# A nanobody against an Arthrobacter phosphatase family protein

The target was a low molecular weight phosphatase family protein from Arthrobacter cryoconiti, or possibly one domain of it.

Target sequence: MSVLILCTANVCRSPMVAFMAARPARLVVDSAGTHVTPGMSICEVSAQMLASGDGGLDYAQHFRSRSVQLLDLSHYSLVLGATRAIRSETVQQNPAVRNKAFTIQEALILLREGLTEAEEVVFRQEGPAPVMIARRGTTATPGELQGRMIKSREHPLDLVDGHIERKKRRHQATLQRAAAMGTELGSALLQWQDSVNGALAQNP

Starting nanobody sequence: EVQLQASGGGLVQAGGSLRLSCAASRSIFSKYSMGWYRQAPGKQRELVASININGNALYPDSVKGRFAISRDNAENTVYLQMNSLKPEDTAVYYCNTEVSRKQTFWGQGTQVTVSS

Modelled complex:
């Protein structure tokens, strides 16, 4: 299973989410940007946060930004944008990904609960996206999604770009949230993958 | 106790259509996903269609585009419209409800036979 994480510049949010999601191993999680100067290093705040964690220094040192426009998106099971605007732009430019494109936060909501027997059959045949599409509007956590959209200053499906924040603390908080979302994403995807690969039979 | 009864089976020629019905208890119908499964002699039970409480459906590749699941909350009934039937669709068809990942209730089956 291969997942692509998108933000605007591919130097802060998407590398952080991708690194953390890929840490459980057995997942391929890439990142790219919708508006990129190619070959740029990871941003300073992301590098500092990764350097303080296990395995992050090597990742940060070798990271180079890249454009989504140079990728073959047909290889990805999921294409996840940091914001609704990033997701929408990507679908507009690549209509074929419409049914596998989500925001990162929407994906977390749709992946949170394990697969039913019927969902396992479809997931095994077609991957995660058809199951996630079918789960839309069931609101597996309806009060949570609705409450976040009504009461949040930020839209609940957006991971806001920390570069436009004027305070370093807000940029760090955005990237801490990105790291947590990445970890949760990797865990949820592996739980789904393990349920169809027989790995759940090893849970006591 | 949950009771589910599939009906509407029968003999049909290849290329034909059938509509199956499954009546469910009012107390559970609007809260849970409903599904159709089938089992041919000597084969494992397999998914045919699933529909959640919002009406979103899932289909395996073998029936996609030919079968349609729907639900009628006022009648506490789930339906399976089967079109372009093939001899390999011959099986006993069962409906179920999935109340959780660990708890599934099954109905009695209805025979569907598709002849050449």
């Amino acid at each position: 299973m291969s997942v692509l994480i998108l933000c605007t510049a591919n130097v802060c949010r998407s590398p952080m989410v991708a690194f953390m999601a890929a840490r459980p191993a057995r997942l391929v999680v890439d990142s790219a940007g919708t508006h990129v100067t190619p070959g740029m290093s990871i941003c300073e705040v992301s590098a500092q946060m990764l350097a303080s964690g296990d395995g992050g220094l090597d990742y940060a040192q070798h990271f180079r930004s890249r454009s989504v426009q140079l990728l073959d998106l047909s290889h990805y099971s999921l294409v996840l944008g940091a914001t609704r605007a990033i997701r929408s732009e990507t679908v507009q430019q690549n209509p074929a990904v419409r049914n596998k494109a989500f925001t990162i936060q929407e994906a977390l909501i749709l992946l949170r609960e394990g697969l039913t027997e019927a969902e396992e059959v479809v997931f095994r045949q077609e991957g995660p996206a058809p199951v996630m599409i079918a789960r839309r509007g069931t609101t597996a956590t309806p009060g949570e999604l609705q409450g976040r959209m009504i009461k949040s200053r930020e839209h609940p499906l957006d991971l806001v770009d920390g570069h436009i924040e004027r305070k370093k603390r807000r940029h760090q908080a955005t990237l801490q949230r990105a790291a947590a979302m990445g970890t949760e994403l990797g865990s949820a995807l592996l739980q789904w993958q393990d349920s169809v690969n027989g790995a759940l039979a090893q849970n006591p | 106790e949950v009771q589910l009864q599939a009906s509407g089976g029968g003999l049909v020629q290849a290329g034909g259509s059938l509509r199956l019905s499954c009546a469910a208890s009012r107390s559970i119908f609007s809260k849970y996903s409903m599904g159709w499964y089938r089992q041919a002699p000597g084969k494992q039970r397999e998914l045919v269609a699933s529909i959640n409480i919002n009406g979103n459906a899932l289909y395996p590749d073998s029936v996609k585009g030919r079968f349609a699941i729907s639900r009628d909350n006022a009648e506490n009934t789930v339906y399976l419209q089967m079109n372009s039937l093939k001899p390999e669709d011959t099986a006993v068809y069962y409906c179920n409800t999935e109340v959780s990942r660990k708890q599934t209730f099954w109905g009695q089956g209805t025979q569907v036979t598709v002849s050449s």

Numbering is sequential along each chain, without an antibody scheme. Every residue named from 113 upward is the target's, and all others are the binder's.

The site combined a helical surface, from Glu117 to Arg135, with loops on either side around Thr116 and Thr138. The nanobody's framework lay against the helical part, CDR2 reached toward Thr138, and CDR3 sat near Thr116. All structures and outcomes here were computed by a model, and none was tested in the laboratory.

## CDR2 and the surface around Ala134

The first variant changed Leu58 to Val in CDR2, where leucine packed against the target's Glu119, Val122 and Ala134. Predicted binding was much weaker, and the model found no reliable pose. The shorter valine probably could not reach across this largely nonpolar patch.

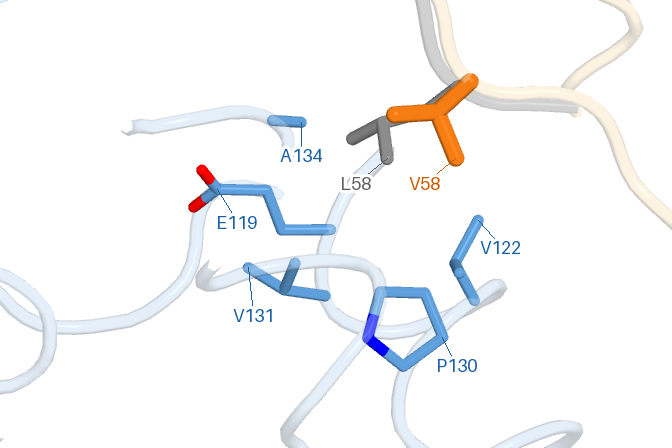
Leu58 to Val, overlaid on the earlier pose near Glu119, Val122 and Ala134, with the old side chain gray, the new one orange and target residues blue. Throughout, dashed lines are the polar contacts of just the one model drawn; the text follows the consensus of the predictions, so the two can differ.

Next came Asn56 to Gln, Ala57 to Pro and Leu58 to Ile. Asn56 had hydrogen-bonded to the backbone of Ala134 and Arg136, while Ala57 had no stable contact. The variant was far inferior by the score and could not be placed with confidence. Glutamine's length, proline's rigidity or isoleucine's branching could each have disturbed the fit.

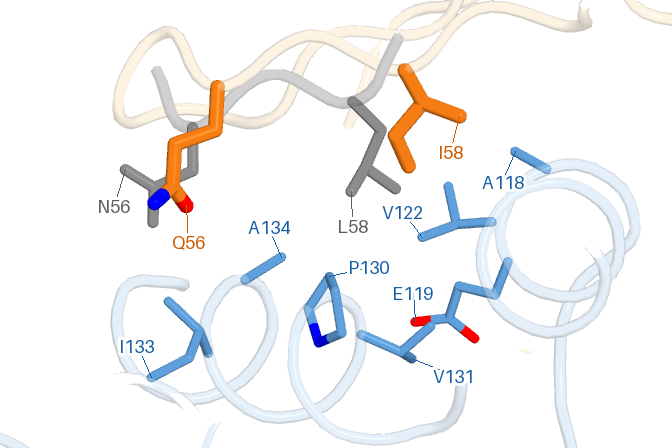
Leu58 to Ile and Asn56 to Gln beside Val122, Ile133 and Ala134.

Ser50 to Pro was paired with Arg101 to His. The serine grazed Ala118, and the CDR3 arginine rested on Gly114 and Leu115. The modelled interaction got much weaker, leaving no dependable pose. Proline may have distorted the strand entering CDR2, or histidine may have lacked reach.

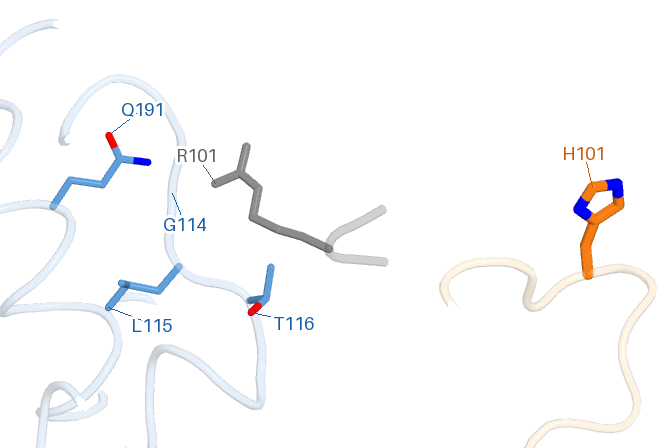
Arg101 to His, overlaid on the earlier pose near Gly114, Leu115 and Thr116.

Another variant combined Asn54 to Ser, Asn56 to Asp and Tyr59 to Phe. Both asparagines donated hydrogen bonds to target backbone, Asn54 at Gly137, while Tyr59 only brushed Val122 and Glu126. The set was predicted to be very harmful, and its placement was uncertain. Aspartate cannot donate to a backbone carbonyl as asparagine can, which is one possible cause.

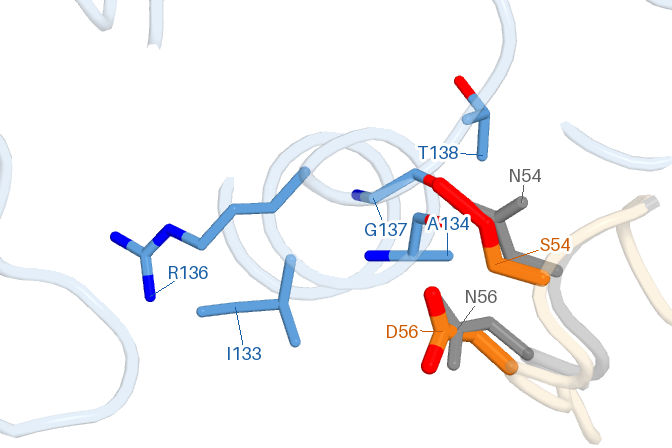
Asn56 to Asp and Asn54 to Ser near Ala134, Arg136 and Gly137.

Asn52 to Thr replaced a CDR2 residue that hydrogen-bonded to the Ala134 backbone and packed on Thr138. This variant was superior by the score and became the running best. Threonine kept the packing without that hydrogen bond, so its compact, branched shape may simply have suited the space.

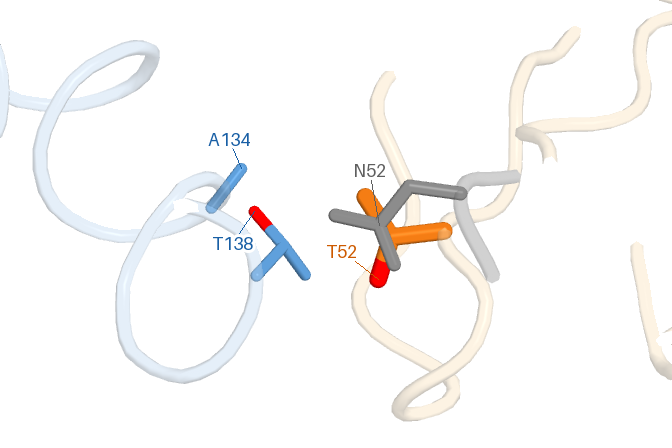
Asn52 to Thr beside Ala134 and Thr138.

## The loops around Thr116 and Thr138

Glu98 to Asn altered a CDR3 residue that hydrogen-bonded to Thr116 but lay near the like-charged Glu117. The substitution was expected to reduce affinity sharply, and no convincing pose emerged. In this background, keeping the Thr116 contact perhaps mattered more than relieving the repulsion.

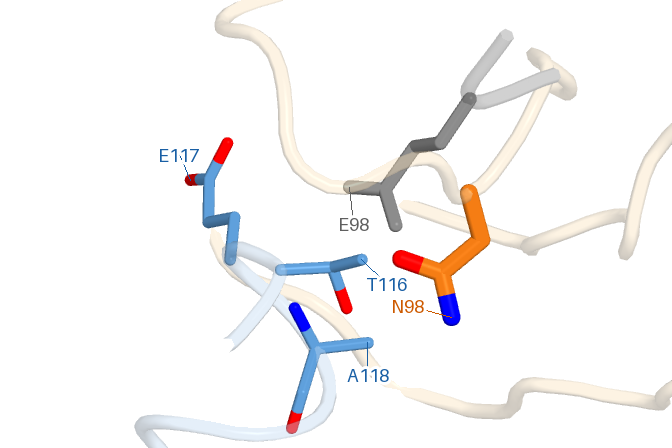
Glu98 to Asn, overlaid on the earlier pose near Thr116 and Glu117.

Leu58 to Phe came with Arg101 to Ser, replacing the residues that packed on Val122 and Ala134 and on Gly114 and Leu115, respectively. Predicted binding was far weaker, with no settled pose. The ring may have crowded the helical patch, or serine may have left the loop uncovered.

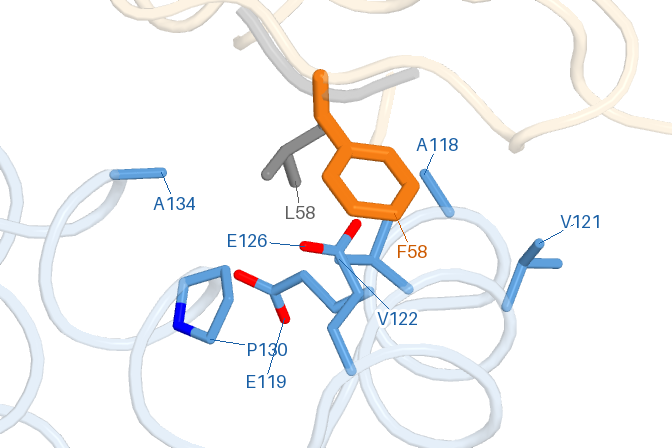
Leu58 to Phe, overlaid on the earlier pose near Glu119, Val122 and Ala134.

Glu98 to Asn was then combined with Phe29 to Ser and Ile53 to Arg. Glu98 still bonded to Thr116, Phe29 in CDR1 had no lasting contact, and Ile53 skimmed Thr138. The modelled interaction got stronger, and all three substitutions entered the running best.

Arg53 hydrogen-bonded to the Thr138 backbone, Asn98 only grazed Thr116, and Ser29 stayed clear of the target. Tyr32 now packed on Thr116 and bonded to Glu119, while Arg101 traded Leu115 for Glu113. Since Asn98 alone had scored poorly, its effect apparently depended on one or both companions.

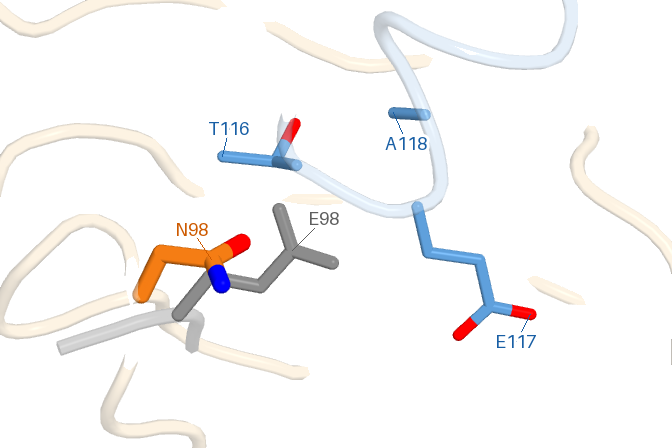
Glu98 to Asn beside Thr116, Glu117 and Ala118.

## The CDR2 tip and its neighbours

Thr52 to Ser removed a methyl group from the residue packing on Thr138. The variant was far inferior by the score and had no trustworthy pose. Serine was probably too small to fill a space that asparagine and threonine had both occupied.

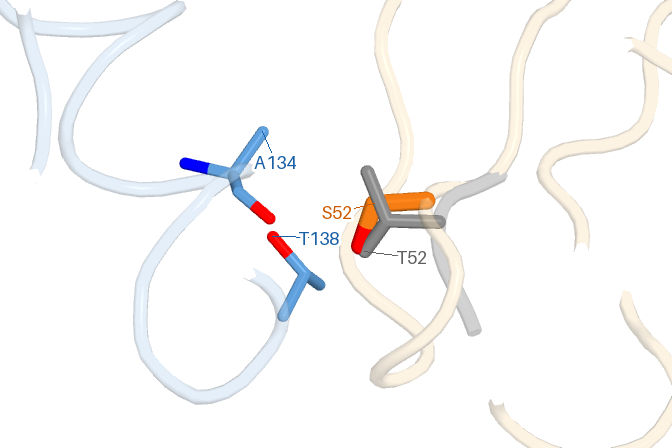
Thr52 to Ser, overlaid on the earlier pose near Ala134 and Thr138.

Thr52 to Asn was joined by Arg53 to Gly, changing both the packing on Thr138 and the bond to its backbone. Predicted binding was weaker. Asn52 regained its Ala134 hydrogen bond, but Gly53 made no steady contact and Tyr32 let go of Thr116 and Glu119. The restored bond seemingly could not make up for those losses.

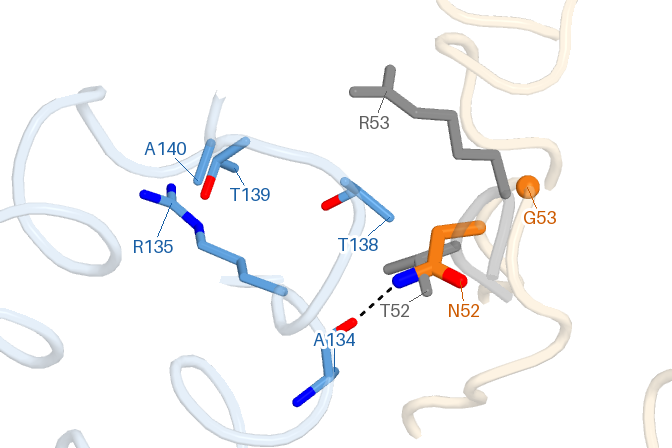
Thr52 to Asn and Arg53 to Gly near Ala134 and Thr138.

Arg53 to Val changed only the residue bonded to the Thr138 backbone. It was predicted to be very harmful, and the pose became unreliable. A branched, nonpolar side chain may have been awkward here, although the earlier design had accommodated isoleucine.

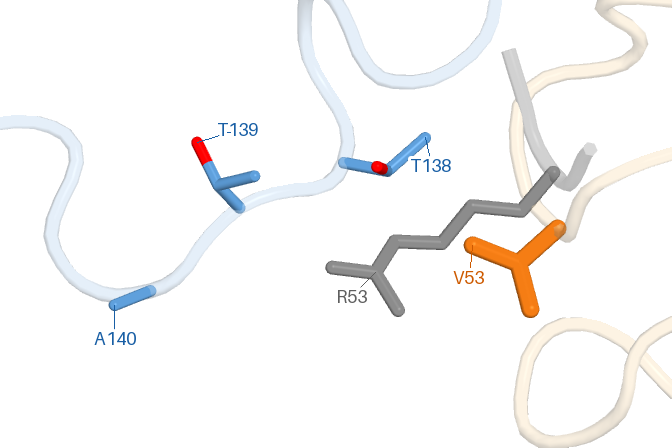
Arg53 to Val near Thr138, Thr139 and Ala140.

Tyr32 to Glu replaced the CDR1 ring that packed on Thr116 and Glu119 and hydrogen-bonded to the latter. The modelled interaction got weaker. Glu32 found no stable partner, and Arg53 and Asn54 lost contacts with Thr138. Glutamate probably suffered both from lacking the ring and from bringing negative charge near Glu119.

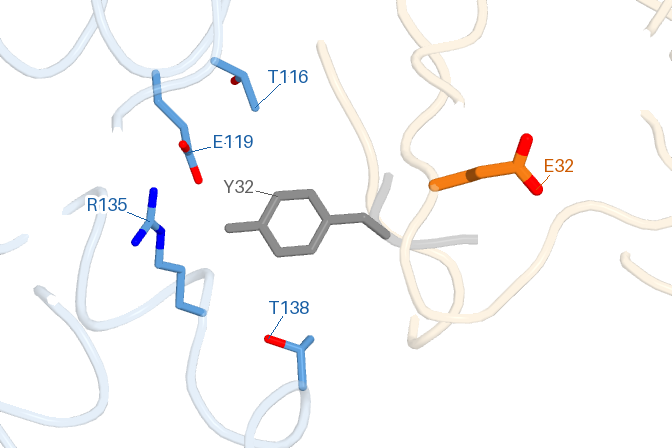
Tyr32 to Glu near Thr116, Glu119 and Arg135.

The next variant carried Arg53 to Ser, Asn56 to Met and Arg101 to Thr. The old residues bonded to the backbone of Thr138 and Ala134 and formed a salt bridge with Glu113, respectively. The combination was expected to reduce affinity greatly and gave no credible pose. Losing these polar links together was a plausible cause, though their shares could not be separated.

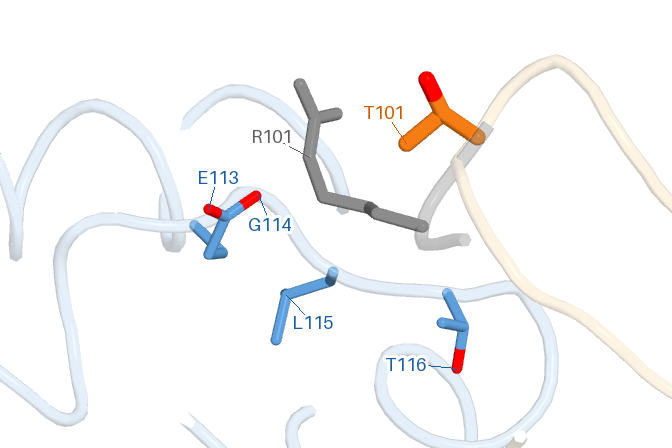
Arg101 to Thr, overlaid on the earlier pose near Glu113 and Gly114.

Thr52 to Leu, Tyr59 to Arg and Asn98 to Tyr were made together. Thr52 packed on Thr138, while Tyr59 lightly touched Val122 and Glu126, and Asn98 brushed Thr116. Predicted binding was much weaker, and the model could not place the nanobody reliably. Extra bulk at 52 or 98 may have been to blame.

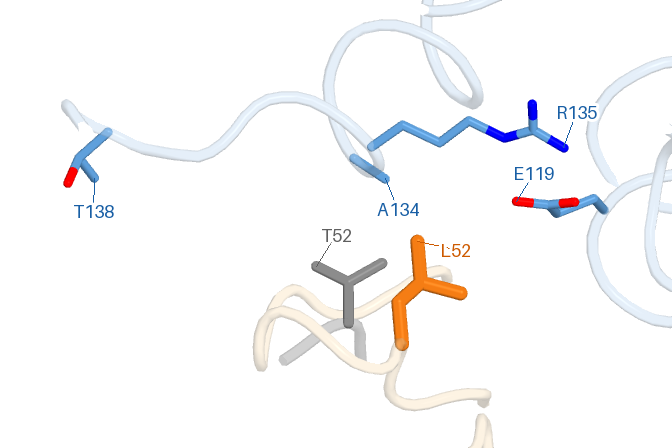
Thr52 to Leu near Ala134, Arg135 and Thr138.

Tyr32 to Glu was then combined with Thr52 to His and Asn54 to His. The tyrosine had engaged Thr116 and Glu119, and the other two had packed on Thr138. This variant was far inferior by the score. Both histidines touched Thr138, and His54 bonded to the Gly137 backbone, but Glu32 was idle, Arg53 lost its hydrogen bond and Arg101 its packing on Glu113. The new contacts apparently did not compensate.

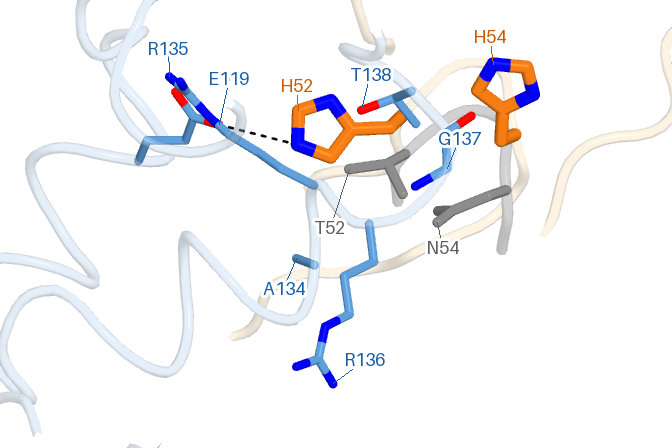
Asn54 to His and Thr52 to His near Ala134, Gly137 and Thr138.

## The edges of the interface

Lys31 to Phe in CDR1 and Gln103 to Glu in CDR3 changed residues with no steady target contact. The pair was predicted to be helpful and was carried into the running best. Neither new side chain engaged the target, though Tyr32 gained packing on Thr138. Any effect was probably indirect, and the contacts did not show which substitution was responsible.

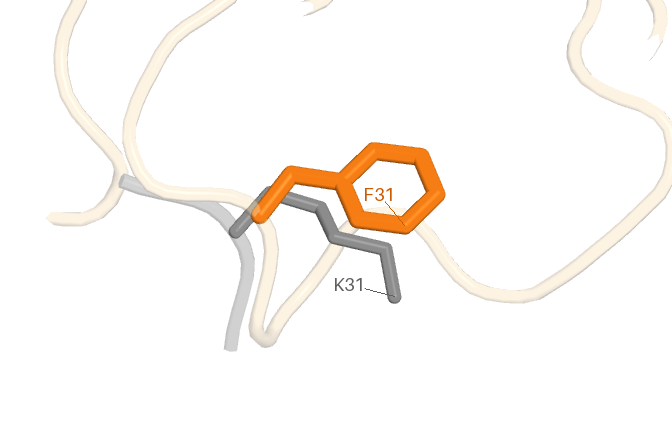
Lys31 to Phe, with no target residue close enough to be drawn.

Arg53 to Ser, now on its own, replaced a residue that both packed on Thr138 and bonded to its backbone. It was predicted to be harmless but no improvement, so arginine stayed. Serine only grazed Thr138, suggesting that the bond was dispensable in this background and that its loss need not explain the valine result.

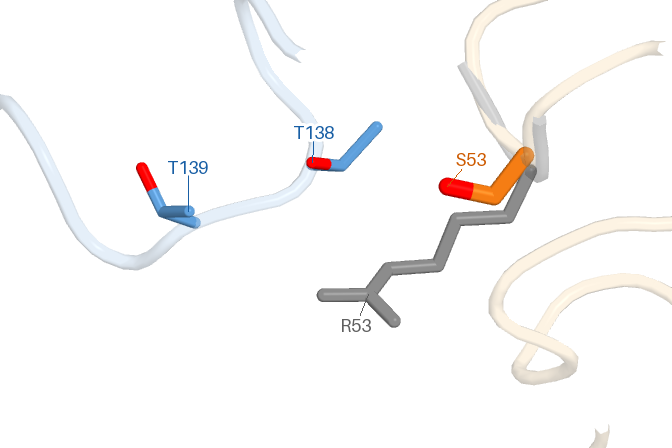
Arg53 to Ser beside Thr138 and Thr139.

Asn54 to Glu changed a residue that now bonded to the Arg136 backbone and packed on Gly137. Predicted binding was about the same, and the running best kept asparagine. Glu54 packed on Gly137 and Thr138, while Thr52 and Asn56 lost hydrogen bonds they had by then formed to the backbone of Ala134 and Ile133. The new packing may have offset the lost bonds.

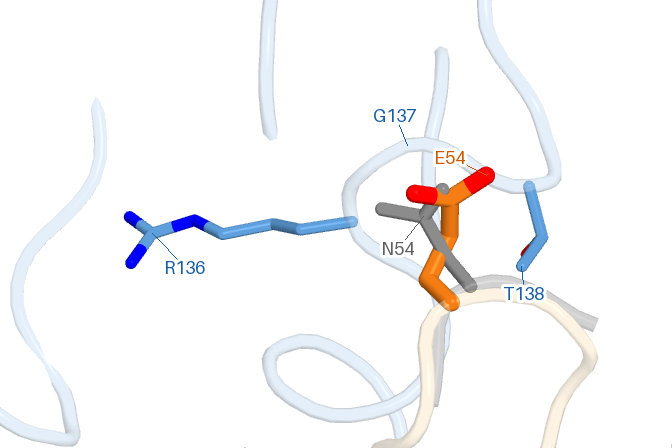
Asn54 to Glu near Arg136, Gly137 and Thr138.

## What this target wants

The best design overall carried Phe29 to Ser, Lys31 to Phe, Asn52 to Thr, Ile53 to Arg, Glu98 to Asn and Gln103 to Glu. It was far superior to the start by the score, although its modelled interface was only moderately confident.

Final sequence: EVQLQASGGGLVQAGGSLRLSCAASRSISSFYSMGWYRQAPGKQRELVASITRNGNALYPDSVKGRFAISRDNAENTVYLQMNSLKPEDTAVYYCNTNVSRKETFWGQGTQVTVSS

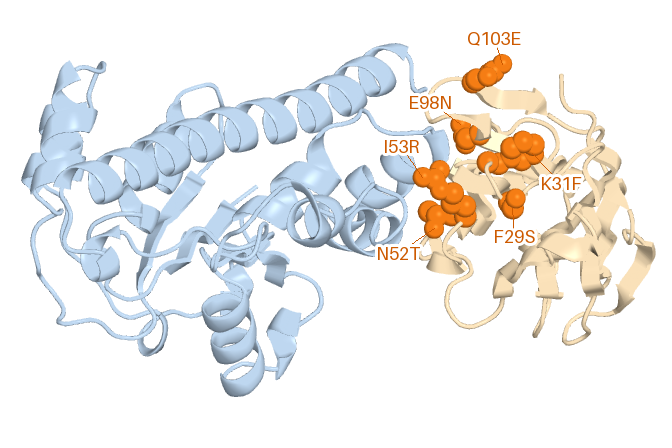
The final complex, with the target pale blue, the binder pale orange and the side chains that differ from the start shown as orange spheres.

On the helical surface, the predictions favored leucine at binder position 58, covering Glu119, Val122, Pro130 and Ala134. The framework supplied further contacts that were never varied: Tyr37 and Arg45 met Glu117, Leu47 packed on Ala118 and Val121, and Lys64 paired with Glu126.

Toward the loops, they favored a compact threonine at 52 against Ala134, and tyrosine at 32, which packed on Thr116 and Thr138 and bonded to Glu119 and Arg135. They also supported keeping Asn56 as a partner for target backbone and Arg101 opposite Glu113, though both were changed only alongside other residues. Positions 53 and 54 were more forgiving, accepting serine and glutamate respectively in the final background.

The predictions argued against valine at 58 or 53, serine at 52 and an acid at 32. Asparagine at 98 was favored only in company, so a substitution's value against this target had to be judged within the design that carried it.